The target is geranylgeranylglyceryl phosphate synthase from an unclassified Gilvibacter.

Target sequence: MDTQRQTSIIQALVSAAESGKQQLAILVDPDKFDPASANEFLKRIPKQTTHLFVGGSEVPKDATAGTVASLRSAGLPIVLFPGDYDQLTNAADAVLFLSLYSGDNPEYLIGQQRKATSFLRHSTLEVIPTAYLLIDGGNQSAVARVTQTQALSQDNVDTVVEVALAAQYCGARCVYLEAGSGALKPVRPEIISAVRAAINLPLIVGGGIRSEAQMKTAYDAGANLLVMGTVFENHNR

Starting nanobody, numbered sequentially along the chain: QVQLQESGGGLVQPGGSLRLSCAASGTSVDDNNMGWYRQAPGKERELVASIPNNGWIRYAESVEGRFTISRDNVKNTLYLQMNSLKPEDTAMYYCRDITEGSWGQGTQVTVSS

Predicted structure:
């Protein structure tokens, strides 16, 4: 019985980080995406794109599965980035199983995550324990409001490092520094560098990255995978 | 610029095997996201298998366990090993540099009962 096993998405991310390959995820919000336009969309994303992330804050019921299906022809890993456990679908390859380590709200550390387990224990999705750290992007994040937490200050590098390291000790498989959708400023290179030096996990950075120069700054500081939204491609080509 | 040249197609009986090759120039099969697609008459072109630059391989559900994608960095060549072929696998097969958006000319695979 010959079954070919696929390398896991987290293992591929680790291997790419170790070999110095820069990774890029394009975030697709099903609420703002027309599946009929998927082929044209795929022609417009940056050539260096390595992943498609799918998720949003106000996603219509069942829209995620249709969005994922329309994107499968890209031949890239499709990773769910859910704002809500209703966004889970077996059509994707993996899910970032986010735990909000910034702030002080156990509901978003483990409470919401419990609600996803009835789906996940019977799913085909690779589950990627992901430490999600909200960083102050210069505006009030919808995530901070909904979760009743404060984003971590970009002036307090030591606190960000402590949270990231604690998450690693708690078993996270990667760390995600999130400046927020619509952030006015991305995560500073000083924070990225300090976290990179402290952890031995893949480091994901997103929010407010709108140009090739900002991408270079984040990669040079030690980010392994950057996340950008679909609006970026119209303004950063 | 980027050139992709497929070979290895042909006529084969059900249950048979073929190995497709795609010789690439002007691009790197190791550095770019690469894939095999197919198009049957009257159908849209569909992904068969891909190997992105990070090494994470995807197979279409209809071919998983029967087809194997691989690459040879020295020869700059992408391969598709196709085993246990079925009539439903009959199609024109295309090599693609997904990163550059480039297509080969295609090679015909016909599985005849």
């Amino acid at each position: 019985m010959d079954t070919q096993r696929q390398t896991s998405i987290i293992q591929a991310l680790v291997s790419a980080a170790e070999s110095g390959k820069q990774q890029l995820a394009i975030l697709v919000d099903p609420d703002k995406f027309d599946p009929a336009s998927a082929n044209e969309f795929l022609k417009r994303i940056p050539k260096q794109t390595t992943h498609l992330f799918v998720g949003g804050s106000e996603v219509p019921k069942d829209a995620t599965a249709g969005t994922v299906a329309s994107l499968r022809s890209a031949g890239l890993p499709i990773v769910l980035f859910p704002g809500d456990y209703d966004q889970l679908t077996n059509a994707a390859d993996a899910v970032l199983f986010l735990s909000l380590y910034s702030g002080d709200n156990p509901e978003y550390l483990i409470g919401q995550q419990r609600k996803a387990t009835s789906f996940l224990r019977h799913s085909t999705l690779e589950v990627i324990p992901t430490a999600y750290l909200l960083i102050d992007g210069g505006n009030q994040s919808a995530v901070a409001r909904v979760t009743q937490t404060q984003a971590l200050s970009q002036d307090n590098v030591d606190t960000v490092v402590e949270v990231a390291l604690a998450a690693q000790y708690c078993g996270a498989r990667c760390v995600y520094l999130e400046a927020g959708s619509g952030a006015l400023k991305p995560v500073r290179p000083e924070i990225i560098s300090a976290v990179r030096a402290a952890i031995n996990l893949p480091l994901i950075v997103g929010g407010g990255i709108r140009s090739e120069a900002q991408m270079k700054t984040a990669y040079d500081a030690g980010a392994n995978l950057l996340v950008m939204g679909t609006v970026f491609e119209n303004h950063n080509r | 610029q980027v050139q992709l040249q497929e070979s290895g197609g042909g006529l084969v009986q059900p249950g048979g095997s073929l190995r497709l090759s795609c010789a690439a120039s002007g691009t790197s099969v190791d550095d770019n996201n690469m894939g095999w697609y197919r198009q049957a008459p009257g159908k849209e072109r569909e992904l068969v298998a891909s190997i992105p630059n990070n090494g994470w391989i995807r197979y279409a559900e209809s071919v998983e366990g029967r087809f194997t994608i691989s690459r040879d960095n020295v020869k700059n060549t992408l391969y598709l090993q196709m085993n246990s072929l079925k009539p439903e696998d009959t199609a024109m097969y295309y090599c693609r540099d997904i990163t550059e958006g480039s297509w080969g000319q295609g090679t015909q695979v016909t599985v005849s009962s």

Every structure and every verdict on binding here comes from computational prediction, not from measurement.

## Trial 1: R96T

What happens when the binder's CDR3 takes the mutation R96T? Computed binding goes down from the starting design, our baseline. Arginine only grazes the target's S73, and the shorter threonine makes no lasting contact. So faint a contact hardly explains the loss.

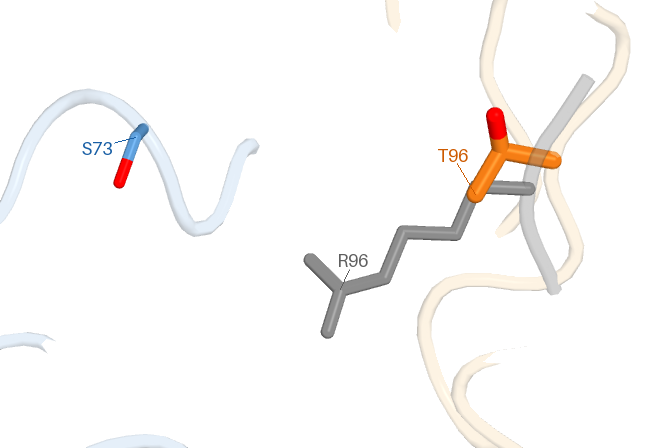
R96T beside target S73, with the old side chain gray, the new one orange and target residues blue. Throughout, dashed lines are the polar contacts of just the one model drawn; the text goes by what most predictions agree on, which may be fewer bonds.

## Trial 2: R58T

How does R58T, in CDR2, fare? It is predicted to be strongly deleterious. Although it sits near the target's positive R72, the arginine forms a salt bridge with target D93 and a hydrogen bond to the backbone of L76. Threonine has neither the charge nor the reach, and the binder cannot be placed reliably with it.

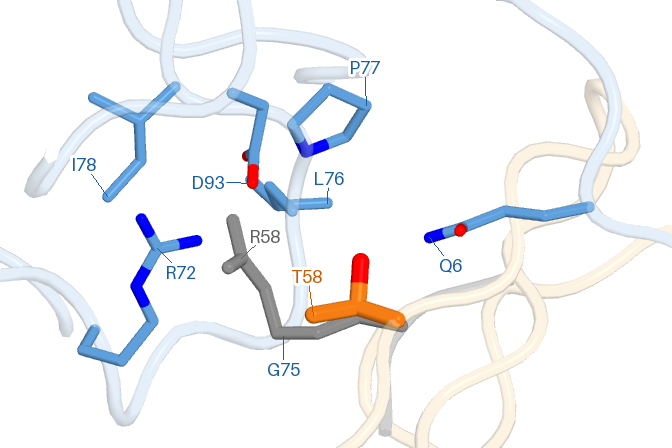
R58T with target R72, L76 and D93.

## Trial 3: I98V

What does trimming a carbon from CDR3 with I98V do? The mutation is computed to be unfavorable. Isoleucine rests against the target's A74, whereas valine only brushes it. The extra carbon probably closes the gap to this small nonpolar partner.

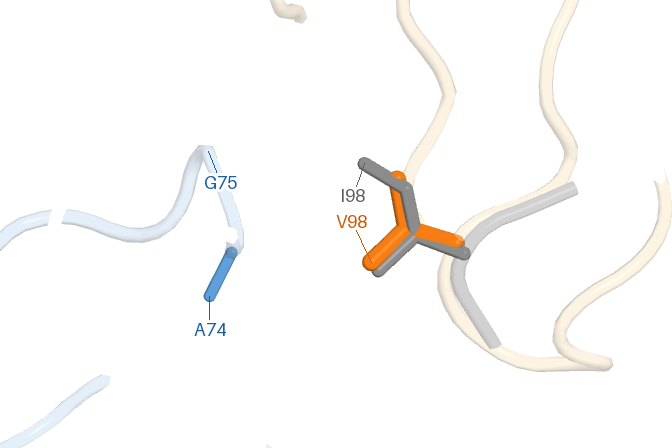
I98V with target A74 and G75.

## Trial 4: N54F

What comes of placing an aromatic ring in CDR2 with N54F? Computed binding falls sharply. Asparagine hydrogen-bonds to the target's Q23, while phenylalanine lies against target A16 instead. The binder's I57 also loses its backbone hydrogen bond to target Q6, suggesting that the ring disturbs the neighboring segment.

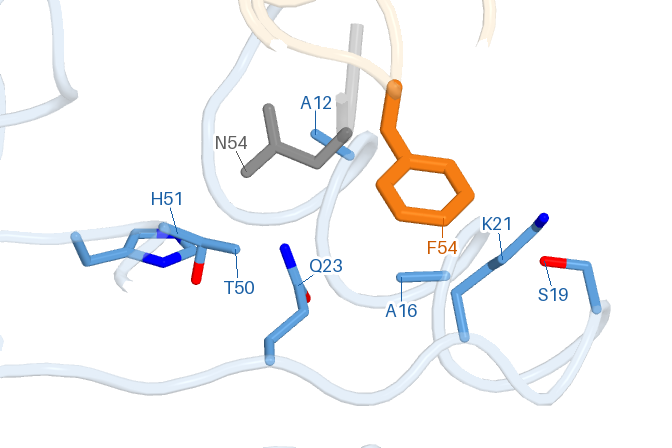
N54F with target A16 and Q23.

## Trial 5: S50T

Does the added methyl group of S50T, in CDR2, matter? The mutation is predicted to be deleterious. Threonine keeps serine's close contact and hydrogen bond with the backbone of target G75, but the binder's N33 no longer rests against target L76. The methyl may crowd a snug spot and shift its surroundings.

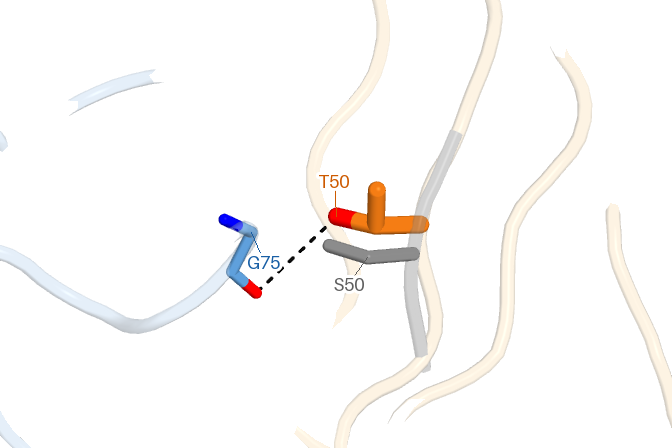
S50T beside target G75.

## Trial 6: W56Y

How does one aromatic compare with another in the CDR2 mutation W56Y? It is computed to be highly unfavorable. Both residues nestle against the target's S8, I9, P77 and D93, but tyrosine lacks tryptophan's hydrogen bond to the T7 backbone. New contacts from binder N54 to target H51, and from binder R58 to target D93, do not compensate. The larger ring system may simply fit this pocket better.

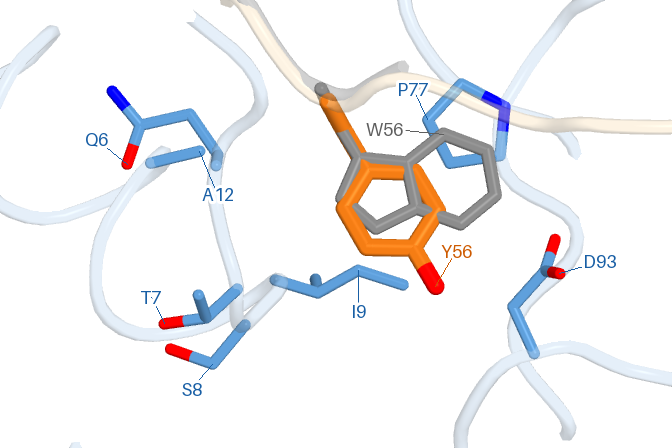
W56Y with target T7, S8, I9, P77 and D93.

## Trial 7: Y59W

What does enlarging a CDR2 aromatic with Y59W achieve? It is predicted to be neutral, and the baseline stays. Tyrosine has no persistent contact with the target. Tryptophan leans on target Q4, and the backbone of binder I69 gains a hydrogen bond to the same residue. Added contacts need not bring a predicted gain.

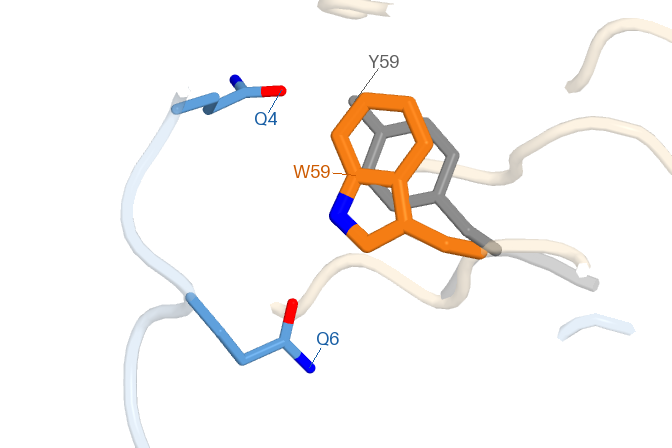
Y59W with target Q4 and Q6.

## Trial 8: R58S

What if the CDR2 arginine becomes serine, in R58S? Computed binding drops, though less than with threonine. Serine holds no stable contact with the target, so the links to its D93 and L76 are gone. Removing the like charge beside target R72 apparently does not repay that loss.

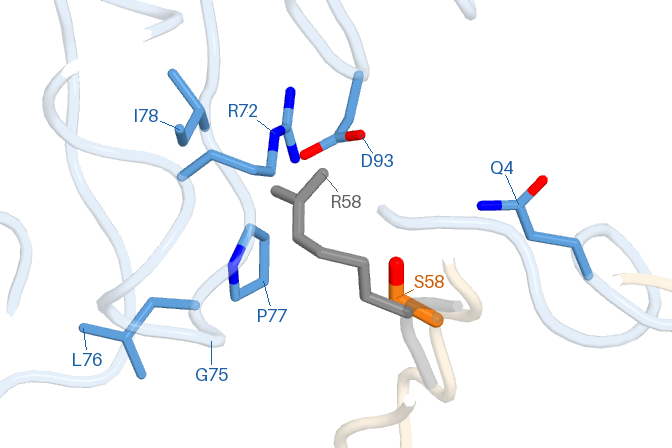
R58S with target R72, L76 and D93.

## Trial 9: W56M

How does a flexible side chain do in CDR2, with W56M? The mutation is computed to be unfavorable, though milder than W56Y. Methionine keeps contact with target S8, I9 and P77 and adds A12, but gives up D93 and the hydrogen bond to T7. Binder R58 now presses against target D93, yet loses its hydrogen bond to L76, and binder I57 loses its own to target Q6. Tryptophan may help hold these neighbors in place.

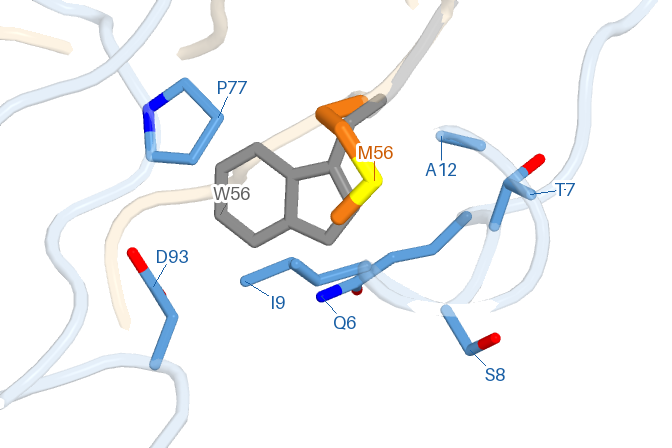
W56M with target T7, I9, A12, P77 and D93.

## Trial 10: S50R

What follows from putting a long, charged residue in CDR2 with S50R? Computed binding plunges. Serine tucks against the target's G75, whereas arginine leaves the model without a dependable binding arrangement. Together with S50T, this suggests little room for anything larger than serine.

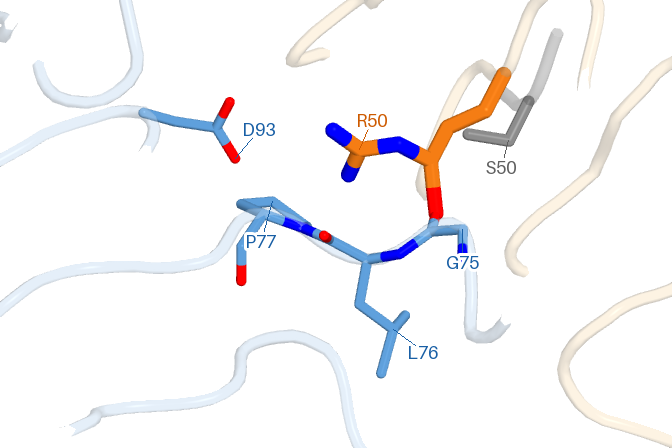
S50R with target G75, L76, P77 and D93.

## Trial 11: N33Q

What is the effect of lengthening a CDR1 amide with N33Q? The change is predicted to be severely deleterious. Asparagine hydrogen-bonds to the backbone of target T49 and lies against L76. With glutamine, the binder's placement becomes uncertain. The amide chemistry is the same, so length is the likely problem.

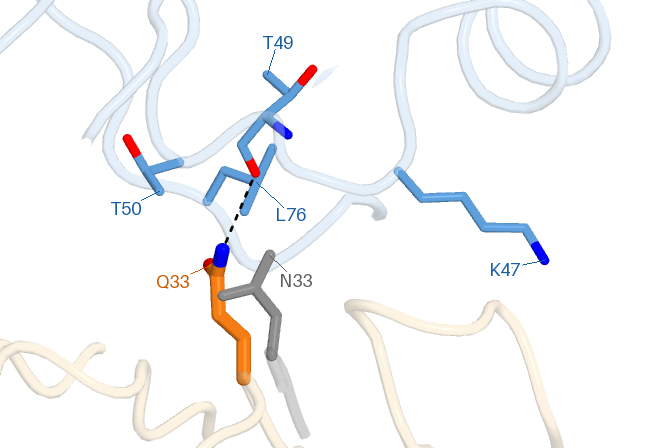
N33Q with target T49 and L76.

## Trial 12: G101Q

What happens when G101Q adds a side chain to CDR3? Computed binding goes up, and the mutation joins the baseline. Glycine makes no consistent contact, but glutamine reaches the target's K43, resting against it and hydrogen-bonding to its backbone. A long, neutral amide plausibly suits this helix, offering a hydrogen bond without repelling the lysine.

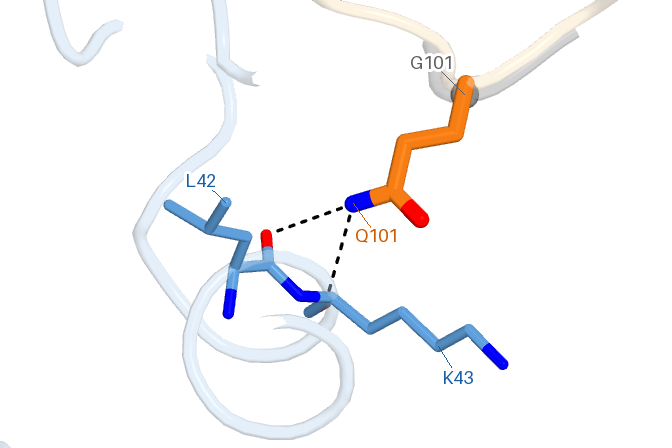
G101Q with target L42 and K43.

## Trial 13: N54R

How does N54R, in CDR2, compare with the baseline carrying Q101? It is computed to be very unfavorable. Asparagine hydrogen-bonds to target Q23, but with arginine no trustworthy complex emerges. Since phenylalanine also fares poorly here, bulk is a likelier shared cause than charge.

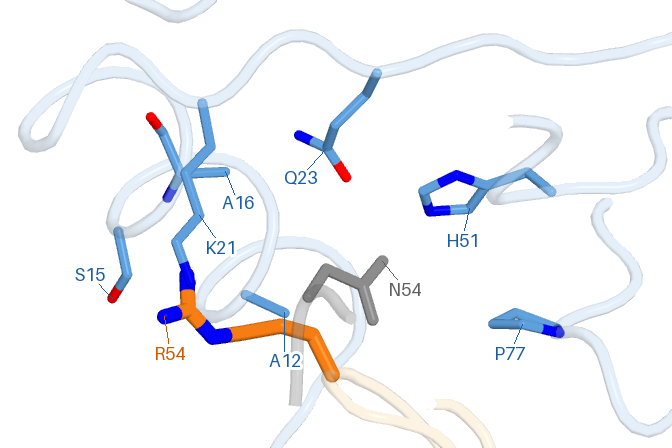
N54R with target A12, K21 and Q23.

## Trial 14: R58V

What does a nonpolar residue do in CDR2, with R58V? Computed binding declines steeply. Valine merely skims target R72, G75, L76 and P77, and replaces neither the salt bridge to D93 nor the hydrogen bond to L76. Every substitute tried here lacks arginine's reach and charge. The branched shape of valine and threonine may add to their cost over serine.

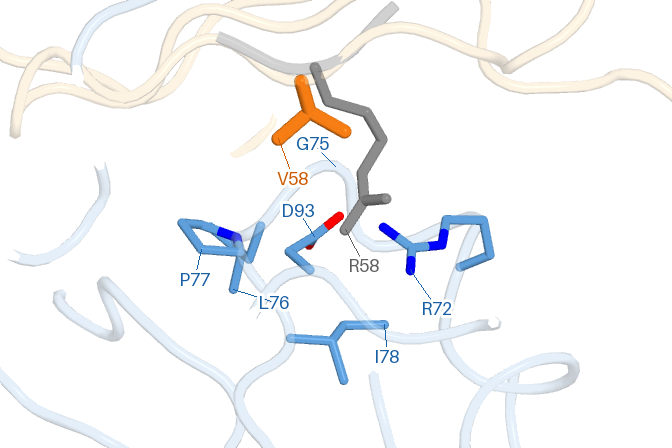
R58V with target R72, G75, L76, P77 and D93.

## Trial 15: Y59I

What results from swapping a CDR2 ring for a branched chain in Y59I? The mutation is predicted to be strongly beneficial and enters the baseline alongside G101Q. Tyrosine does not engage the target, and isoleucine only brushes its Q4, so direct contact explains little.

The gains lie elsewhere. The backbone of binder D30 hydrogen-bonds to target K21, binder N53 hydrogen-bonds to target Q23, and binder N54 settles against target A12. Isoleucine favors strand conformations and may help seat the loops, which the neutral tryptophan mutation apparently does not.

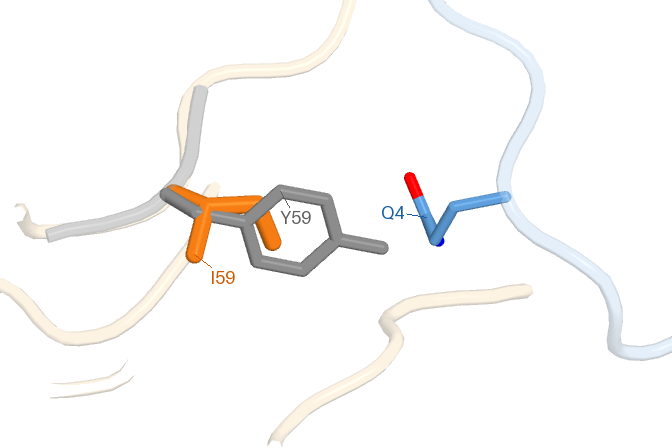
Y59I beside target Q4.

## Trial 16: P52I

How does replacing the CDR2 proline through P52I turn out? It is computed to be favorable and is kept. Proline lightly touches target G75, L76 and P77, whereas isoleucine fits against T50, L76 and P77. Its longer nonpolar side chain probably fills this largely hydrophobic patch more completely.

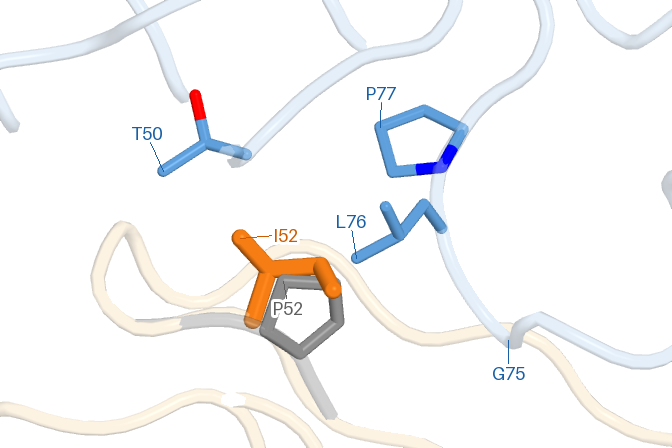
P52I with target T50, G75, L76 and P77.

## What the target wants

The best design combines G101Q, Y59I and P52I. Its interface is modelled with confidence, and its predicted binding is far better than at the start.

Final sequence: QVQLQESGGGLVQPGGSLRLSCAASGTSVDDNNMGWYRQAPGKERELVASIINNGWIRIAESVEGRFTISRDNVKNTLYLQMNSLKPEDTAMYYCRDITEQSWGQGTQVTVSS

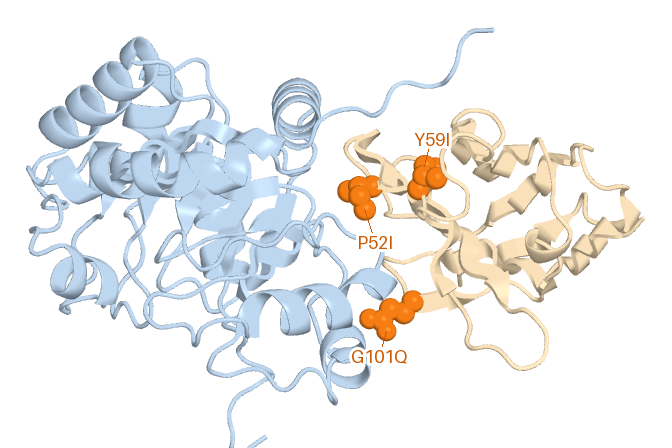
The whole final complex, with the target pale blue, the binder pale orange and the mutated side chains as orange spheres.

The predictions favor a close fit of CDR2 around the target's G75, L76 and P77 loop. On the binder, that means a small serine at 50, a nonpolar isoleucine at 52 and a broad tryptophan at 56. The tryptophan's hydrogen bond to target T7 is absent from the final model, so its shape may matter more. Position 58 favors arginine, which is long enough to pair with target D93 and reach the L76 backbone.

Around this center, compact asparagines are preferred at binder positions 33 and 54, facing target T49 and Q23. Isoleucine at 59 seems to help indirectly. In CDR3, glutamine at 101 reaches the backbone of target L42 and K43, while the untested E100 pairs with target K47. Arginine at 96 and isoleucine at 98 each outperform the smaller residue tried, though neither is a clear contact in the final model.

The predictions argue against enlarging binder positions 33, 50 and 54, and against shrinking 56 or 58, even with substitutions that look conservative.